# Mutating an antibody Fv against an archaeal gelsolin-like protein

A phenylalanine, central in a run of three hydrophobic residues on a helix, marked this site, with charged side chains on either side of the run. The target was a gelsolin-like domain-containing protein from a Candidatus Lokiarchaeota archaeon, possibly just one domain of it.

Target sequence: MTELEKRFLIFKFDEEGEKFLINSYNEDEEIFKSNKVLIIVNHFDKLIWIWQGKNSNIRMKVIATQEAPKIRDMYGIDYKISAIDEGIETERFQLFFDLI

Starting antibody Fv: VH: EVQLVESGGGLVQPGGSLRLSCAASGFTYTSLKSHWVRQAPGKGLEWVASIHLLRGRTSYADSVKGRFTISADTSKNTAYLQMNSLRAEDTAVYYCARVEILTGDDPDDLIYKDYWGQGTLVTVSS VL: DIQMTQSPSSLSASVGDRVTITCRASQSINNMLAWYQQKPGKAPKLLIYSASNLQSGVPSRFSGSRSGTDFTLTISSLQPEDFATYYCQQRRKGWTFGQGTKVEIK

Predicted starting complex, target first:
Amino acid sequence: MTELEKRFLIFKFDEEGEKFLINSYNEDEEIFKSNKVLIIVNHFDKLIWIWQGKNSNIRMKVIATQEAPKIRDMYGIDYKISAIDEGIETERFQLFFDLI
Amino acid sequence: EVQLVESGGGLVQPGGSLRLSCAASGFTYTSLKSHWVRQAPGKGLEWVASIHLLRGRTSYADSVKGRFTISADTSKNTAYLQMNSLRAEDTAVYYCARVEILTGDDPDDLIYKDYWGQGTLVTVSS
Amino acid sequence: DIQMTQSPSSLSASVGDRVTITCRASQSINNMLAWYQQKPGKAPKLLIYSASNLQSGVPSRFSGSRSGTDFTLTISSLQPEDFATYYCQQRRKGWTFGQGTKVEIK
Repeated sequence: MTELEKRFLIFKFDEEGEKFLINSYNEDEEIFKSNKVLIIVNHFDKLIWIWQGKNSNIRMKVIATQEAPKIRDMYGIDYKISAIDEGIETERFQLFFDLI
Repeated sequence: EVQLVESGGGLVQPGGSLRLSCAASGFTYTSLKSHWVRQAPGKGLEWVASIHLLRGRTSYADSVKGRFTISADTSKNTAYLQMNSLRAEDTAVYYCARVEILTGDDPDDLIYKDYWGQGTLVTVSS
Repeated sequence: DIQMTQSPSSLSASVGDRVTITCRASQSINNMLAWYQQKPGKAPKLLIYSASNLQSGVPSRFSGSRSGTDFTLTISSLQPEDFATYYCQQRRKGWTFGQGTKVEIK
């Protein structure tokens, strides 16, 4: 189990609102697809990212926004929630996922 | 106090090999990337290689691809540059560098911290 | 690879002068450009990150700006400690440095 897999949890949402935990993150596998919304729990920063693909629909975004506080409450109220749109990710986000 | 210390430089003949080390100490942050940058005497800065310390992905300047290998031992907080098939044009001071981009209490506020070693000299000469 | 074309390669200036150094990226690098100062025998020192943000501890006479792929470092009133070599660096895809600009006393 890599250090990244120990420090991040990634939830993927389908269009029906079903939540799927991605149990392992493989750097060869593309998870940042433009038609997806992800919730990423970053235990390094005590931060929850809502990553929103540029082609994702409003229903996915609403569901993720409703689910993020529930996921935060599993880990601690000191976690902060931040929404990130594809294309304008923070540099720290991009470095964590080796996007730059 | 955060410090980067390069070591392993020296005089080597063309075609030879050297291994540089970059020992990091005093870090309380999770470092994301380690870089090697070189500077030939009287010349500008040239990026050589980078490694992502969590994911292990490496990248290299075209001038060193196939000859140099960057690696890291995170348990020792040390990055390495294995230099093979050395040429006269590889003569330079080699710096290791880390750029930390951190979030503060506000995730929209980024904190930049640049760390550079003092460099180690590699001379490739017959 | 992303090339950085820095100009001029050198300049002479007097204390109090306004100094402008430019870099052009061969393709879009967004705002992922840094400026460094280097004095002889020393490692580079970060001045500007993200094209226009002043690093902590750097005097306010230094500023950076961006127009598309053109980037500018300005020293509004040159001081004796500013005689050094300056480099731009793109951080969008790997790292690429400009060739440097040596700022010399007139």

All structures and effects on binding described here were computed, and none was measured. Numbering runs sequentially along each chain rather than by an antibody scheme. Binder residues are labelled heavy or light, and unlabelled residues belong to the target. Each step mutated the incumbent, the best design up to that point.

## 1. Heavy I101L, T103P and D108E

In CDR-H3, heavy I101 lay against E91 and L95, its backbone hydrogen-bonded to R92. Heavy T103 rested on R92, and heavy D108 grazed S82.

The predicted effect was positive, and all three mutations were kept. Heavy L101 covered L95 and F96, heavy P103 met F44, and heavy E108 hydrogen-bonded to T90. The backbone bond to R92 now came from heavy L102. Better hydrophobic coverage may have helped, though no mutation could be credited alone.

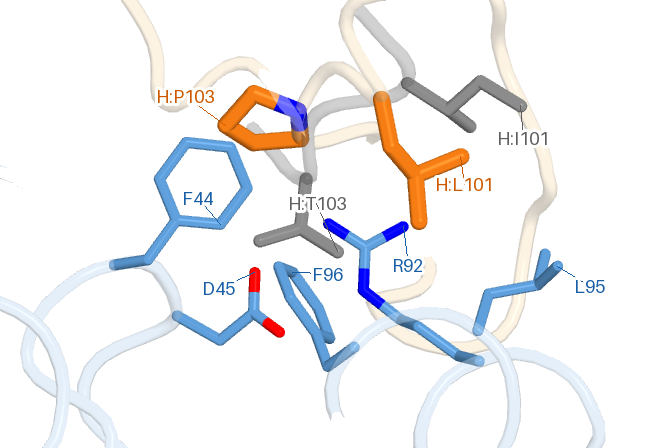
Heavy I101L and T103P near F44, R92, L95 and F96, the old binder laid onto the new pose, with old side chains gray, new ones orange and target residues blue. Each close-up shows one of several predicted models, with close polar atoms joined by dashes; the description keeps to bonds found in a majority of the models.

## 2. Heavy T30N, L53K and L102V

Heavy T30 in CDR-H1 touched F44, heavy L53 in CDR-H2 brushed L4, and heavy L102 made the backbone bond to R92.

The variant scored far below the incumbent and could not be placed reliably. Added polarity beside hydrophobic residues may have been costly, or the beta-branched valine may have strained CDR-H3.

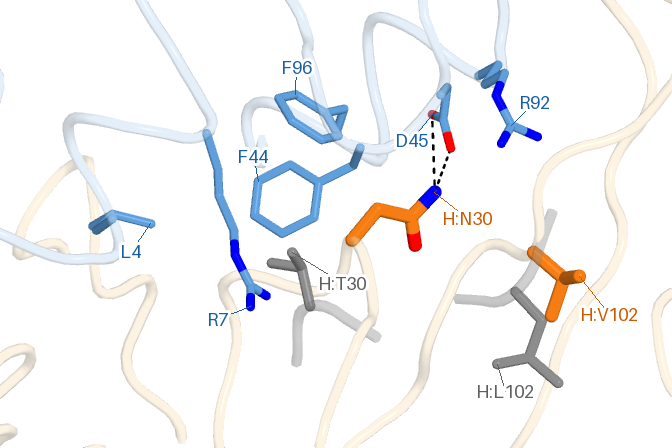
Heavy T30N and L102V, with L4, F44, R92 and F96.

## 3. Heavy K33S and L110V

Heavy K33 in CDR-H1 formed a salt bridge with D98, while heavy L110 in CDR-H3 leaned on E91 and R92.

The pair was predicted to strengthen binding and was carried forward. Heavy V110 kept both neighbours and added L95, whereas heavy S33 made no lasting contact. That salt bridge was evidently dispensable. The gain may have come from covering L95 or from no longer confining a lysine at the interface.

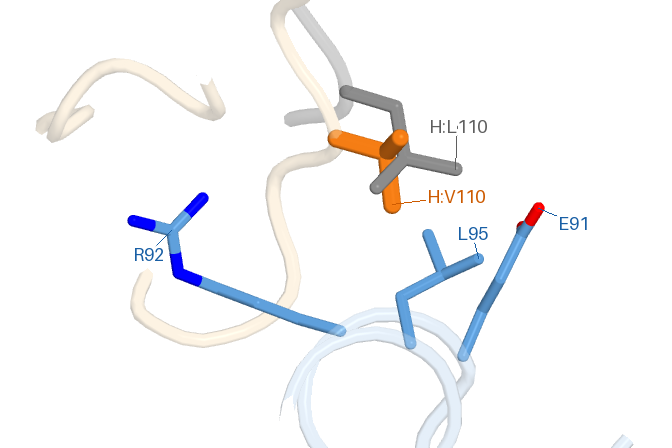
Heavy L110V beside E91, R92 and L95.

## 4. Heavy L32V and L101W

Both leucines, heavy L32 in CDR-H1 and heavy L101, sat on L95 and F96, and the latter also reached R92.

By the model, this variant was less likely to bind. The pose shifted, heavy V32 lost steady contact, and heavy W101 stayed with R92 and L95 but left F96. Valine was perhaps too short for its place, and tryptophan too bulky.

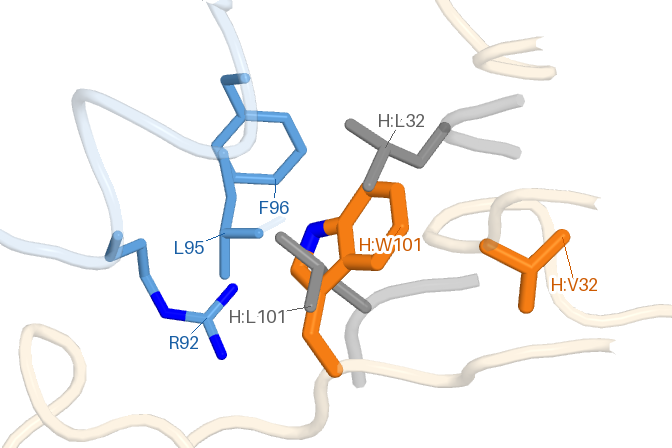
Heavy L101W and L32V, with R92, L95 and F96.

## 5. Heavy T30L and G104A, light M32F

Heavy T30 touched F44, heavy G104 in CDR-H3 had no regular partner, and light M32 in CDR-L1 lay against I100.

The predicted effect was negative. Yet heavy L30 reached L4, F44 and F96, light F32 added E91, and heavy A104 skimmed R92. These added contacts did not explain the decline.

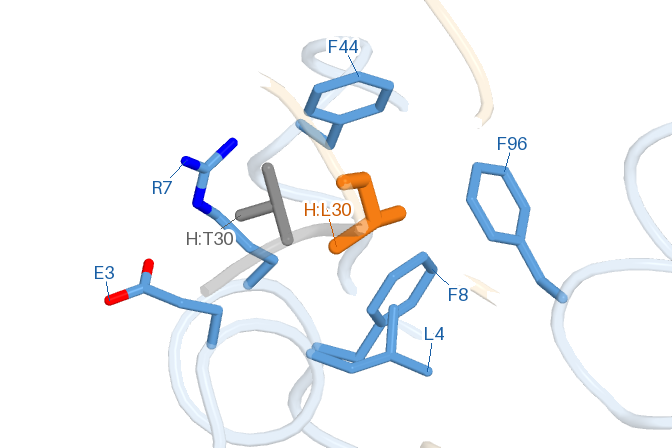
Heavy T30L among L4, F8, F44 and F96.

## 6. Heavy L102F and light N31R

Heavy L102 held R92 through its backbone, and light N31 in CDR-L1 had no consistent contact.

This design scored below the incumbent. Heavy F102 kept the backbone bond and light R31 found no partner, so the contacts left the cause open.

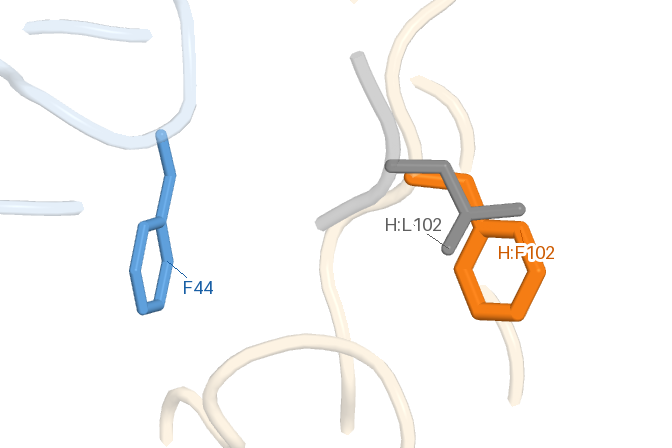
Heavy L102F, shown with F44.

## 7. Heavy T30P and H52P

Heavy T30 rested on F44. Heavy H52 in CDR-H2 hydrogen-bonded to the backbone of L95 and F96 and lay against D98.

The prolines were predicted to weaken binding greatly. Heavy P30 still met F44, but heavy P52 only grazed D98, and heavy R57 lost its salt bridge to that residue. Proline cannot replace histidine's hydrogen bonds, a likely cause, although either proline could also have distorted its loop.

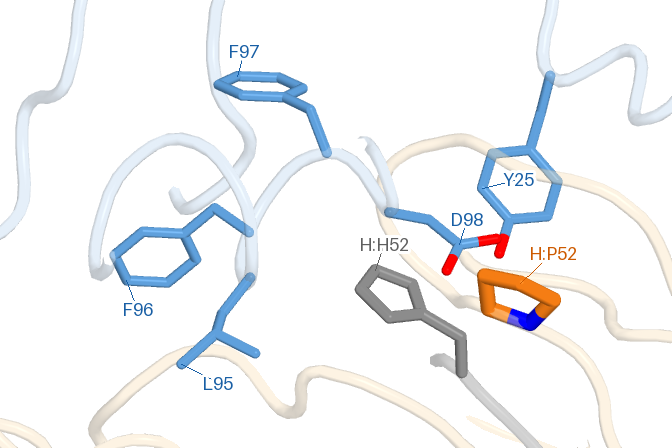
Heavy H52P near L95, F96 and D98.

## 8. Heavy P107L and I111D

Both positions lay in CDR-H3, where heavy P107 lightly touched L47 and R92, and heavy I111 brushed R92.

The predicted effect was about neutral, and the incumbent stayed. Neither new residue held a contact. Elsewhere the loop traded interactions: heavy D105 gained a salt bridge with K80, for example, while heavy L101 lost L95. Gains and losses may have cancelled.

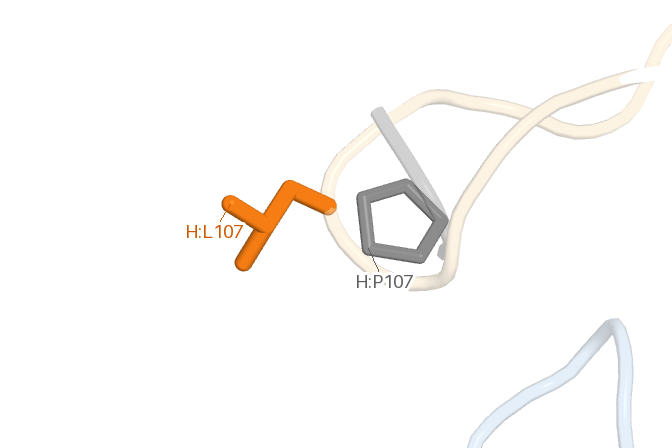
Heavy P107L, the old binder laid onto the new pose, with no target residue near enough to draw.

## 9. Heavy T30D, L54Y and L101E

Heavy T30 met F44, and heavy L101 covered R92, L95 and F96. Heavy L54 in CDR-H2 nestled among L4, F8, Y25 and F97.

The model made this variant far less likely to bind and gave it no dependable pose. Burying carboxylates against hydrophobic surface costs them their water, which probably hurt, and tyrosine may have overfilled the leucine's niche.

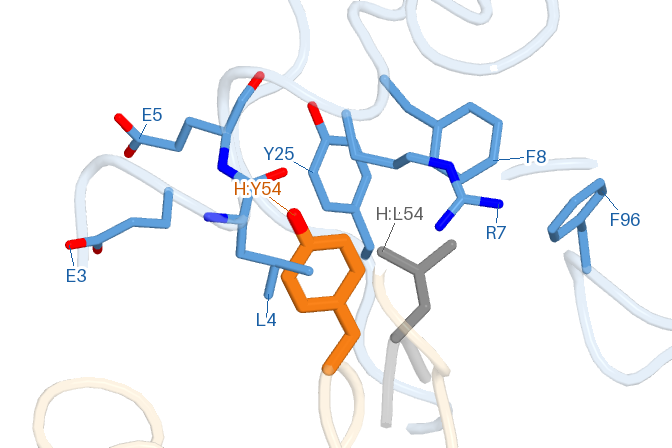
Heavy L54Y, the variant laid onto the earlier pose, with L4, F8, Y25 and F96.

## 10. Heavy T30D and H52Y

In the incumbent, heavy T30 touched F44, and heavy H52 bonded to the backbone of L95 and F96 beside D98.

The predicted effect was strongly negative. Heavy D30 contacted L4 instead of F44, while heavy Y52 lost the backbone bonds and scarcely reached D98. As in step 7, losing histidine's bonds was a plausible cause, though the aspartate may have contributed.

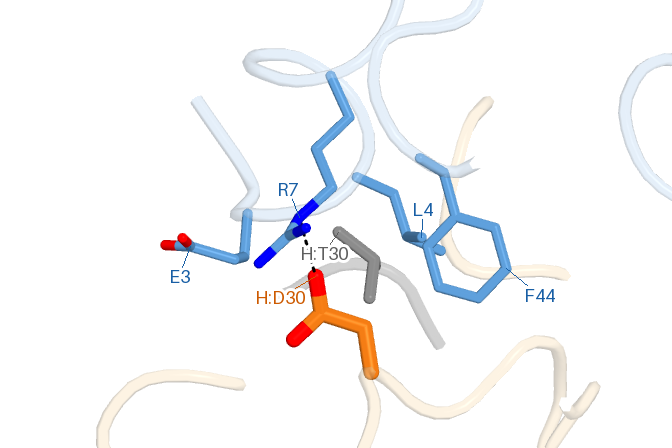
Heavy T30D near E3, L4, R7 and F44.

## 11. Heavy L32E and D109W

Heavy L32 lay across L95 and F96, and the backbone of heavy D109 in CDR-H3 hydrogen-bonded to R92.

The result scored far below the incumbent, with no trustworthy placement. A charge facing two hydrophobic side chains seemed a poor match, but the large tryptophan could also have disrupted CDR-H3.

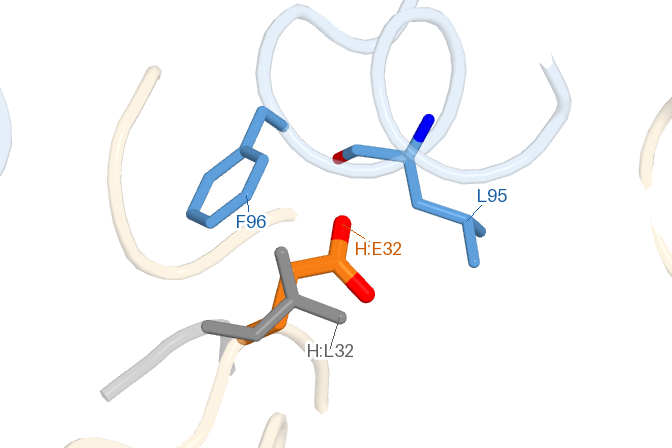
Heavy L32E, with L95 and F96.

## 12. Heavy R57N, D105G and I111R

Heavy R57 in CDR-H2 lay against E27 and D98, forming a salt bridge with the latter. Heavy D105 had no stable contact, and heavy I111 grazed R92.

Together these were predicted to weaken binding sharply. Heavy N57 kept both neighbours, but the salt bridge became a hydrogen bond. Heavy G105 and R111 gained nothing, and CDR-H3 lost contacts with T90 and R92 elsewhere. Removing a positive charge from an acidic patch may have mattered, as may a looser loop.

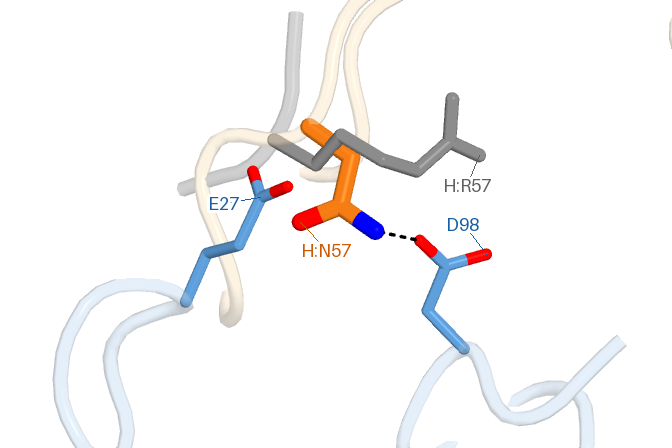
Heavy R57N beside E27 and D98.

## 13. Heavy Y29M and L101N

Heavy Y29 in CDR-H1 only skimmed L4, whereas heavy L101 sat on R92, L95 and F96.

Binding became much less likely, by the model. Heavy M29 reached F44, and heavy N101 retained L95 and made a backbone bond to R92, but lost F96. Heavy L32 also slipped off L95. Polar asparagine was probably a poor cover for this patch despite being close to leucine in size.

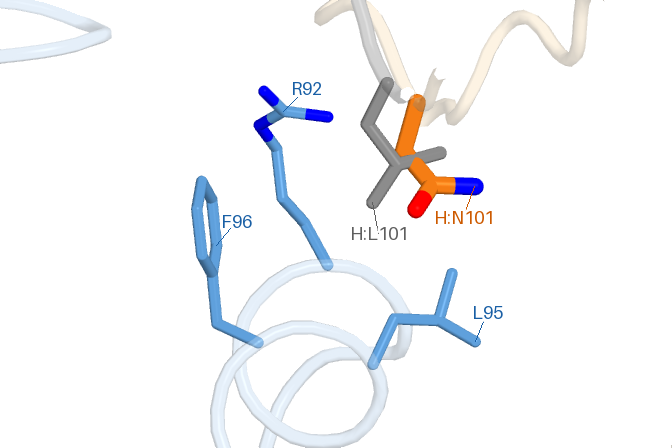
Heavy L101N, with R92, L95 and F96.

## 14. Heavy R55Y and I111Q

Heavy R55 in CDR-H2 lay along Y25, F97 and D98, hydrogen-bonded to the backbone of the first two, and paired its own backbone with that of E27. Heavy I111 brushed R92.

The variant scored far below the incumbent, and its pose was uncertain. Tyrosine could hardly reproduce arginine's several hydrogen bonds, making it the likelier cause, especially as heavy I111 had been replaced without evident cost in step 8.

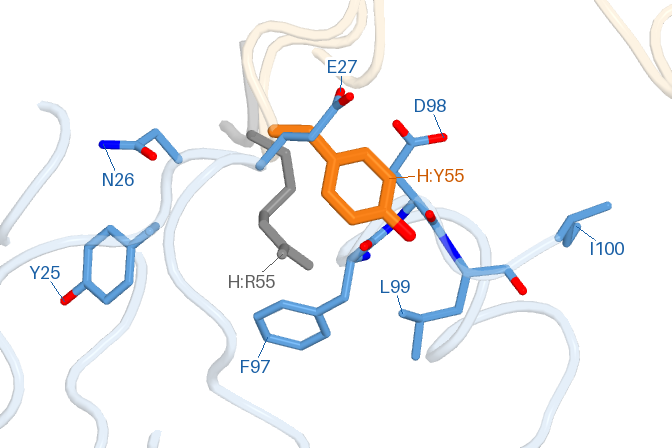
Heavy R55Y, the variant laid onto the earlier pose, with Y25, E27, F97 and D98.

## 15. Heavy L32M and P107F

Heavy L32 covered L95 and F96, while heavy P107 made glancing contact with L47 and R92.

These mutations had a negative predicted effect. Heavy F107 settled against L47 and S82, but heavy M32 held only L95. New packing at the edge apparently did not make up for losing F96.

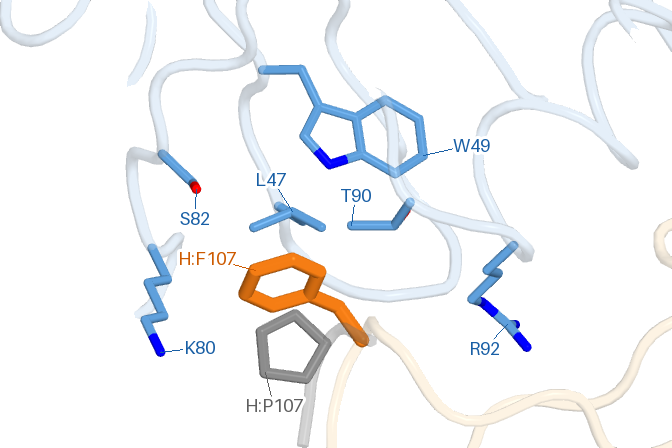
Heavy P107F near L47, W49, S82 and R92.

## 16. Heavy G104A and E108D

Heavy G104 had no steady partner. Heavy E108, here returned to its starting aspartate, rested on T90.

This design scored above the incumbent and replaced it. Heavy A104 just reached R92, heavy D108 just reached T90, and heavy R55 added packing against E27. Such small changes explained little. Alanine may have stiffened the loop, but it had also been part of the decline in step 5 and was never tested alone.

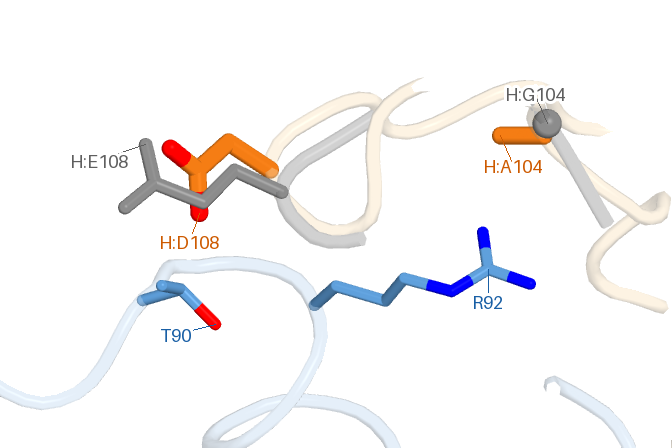
Heavy E108D and G104A, with T90 and R92.

## 17. Heavy L101Y, P103E and V110K

Heavy L101 lay on L95 and F96, heavy P103 grazed R92, and heavy V110 fitted against E91, R92 and L95.

The set was predicted to weaken binding severely, and no reliable pose emerged. A bulkier ring and two new charges probably suited the hydrophobic helix face poorly, though their shares could not be separated.

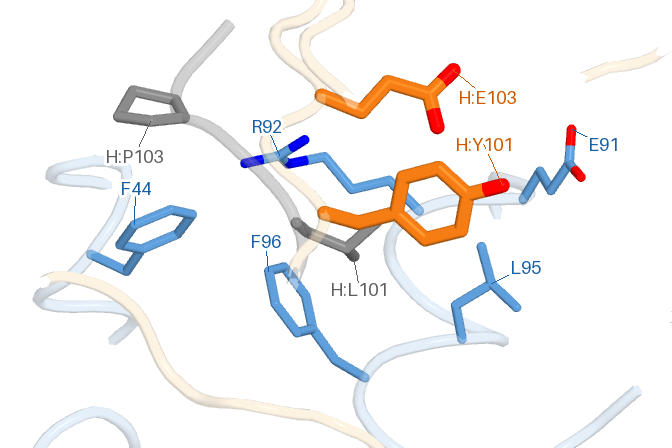
Heavy L101Y and P103E, the variant laid onto the earlier pose, with F44, R92, L95 and F96.

## 18. Heavy L101E and P103E

Heavy L101 again started on L95 and F96, with heavy P103 at the edge of R92.

By the model, the variant was far less likely to bind, and its placement was unresolved. Any attraction to R92 was presumably outweighed by putting charge against L95 and F96 or by losing proline's restraint on the loop.

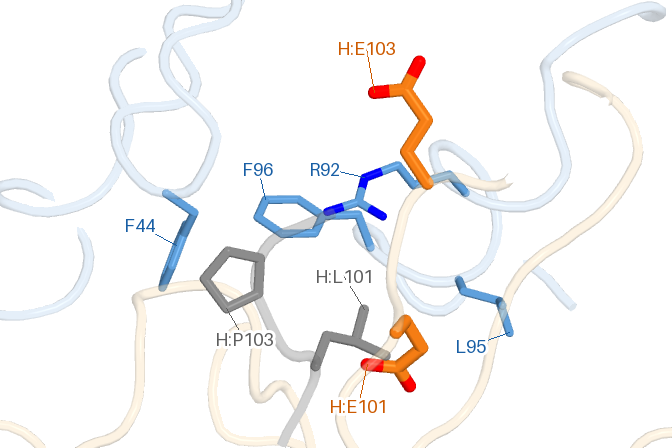
Heavy L101E and P103E, with F44, R92, L95 and F96.

## The final design and what the target wants

The best design came from step 16 and carried heavy K33S, I101L, T103P, G104A and L110V. It scored far above the start, with moderate confidence in its predicted interface.

Final sequence: VH: EVQLVESGGGLVQPGGSLRLSCAASGFTYTSLSSHWVRQAPGKGLEWVASIHLLRGRTSYADSVKGRFTISADTSKNTAYLQMNSLRAEDTAVYYCARVELLPADDPDDVIYKDYWGQGTLVTVSS VL: DIQMTQSPSSLSASVGDRVTITCRASQSINNMLAWYQQKPGKAPKLLIYSASNLQSGVPSRFSGSRSGTDFTLTISSLQPEDFATYYCQQRRKGWTFGQGTKVEIK

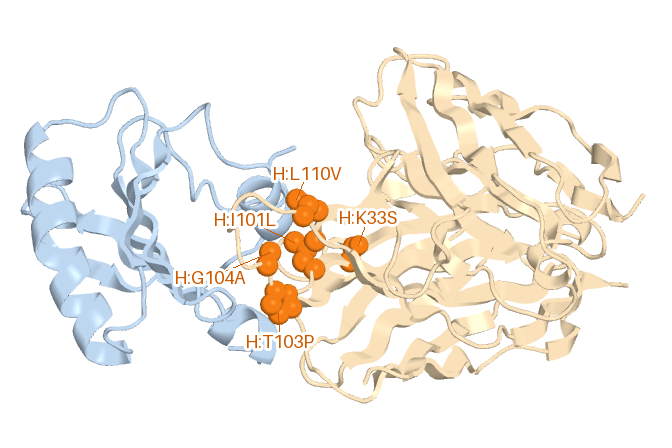
The whole final complex, target pale blue and binder pale orange, with side chains that differ from the start as orange spheres.

Every step combined mutations, so preferences at single positions remain inferences. The predictions favored medium-sized aliphatic side chains on the hydrophobic surface: heavy L32 and L101 over L95 and F96, heavy V110 beside L95, and heavy L54 among L4, F8, Y25 and F97. Heavy T30, next to F44, was never improved upon.

Around that core, they favored specific polar partners from CDR-H2: heavy H52 and R55 to hydrogen-bond with the target backbone, and a positive charge at heavy R57 to pair with D98. The salt bridge from heavy K33 could be spared, and the light chain added little contact beyond light M32 on I100.

The predictions went against charged, polar or bulky aromatic replacements for the core leucines, against giving up the CDR-H2 hydrogen bonds, and against trading coverage of F96 for extra contacts at the rim.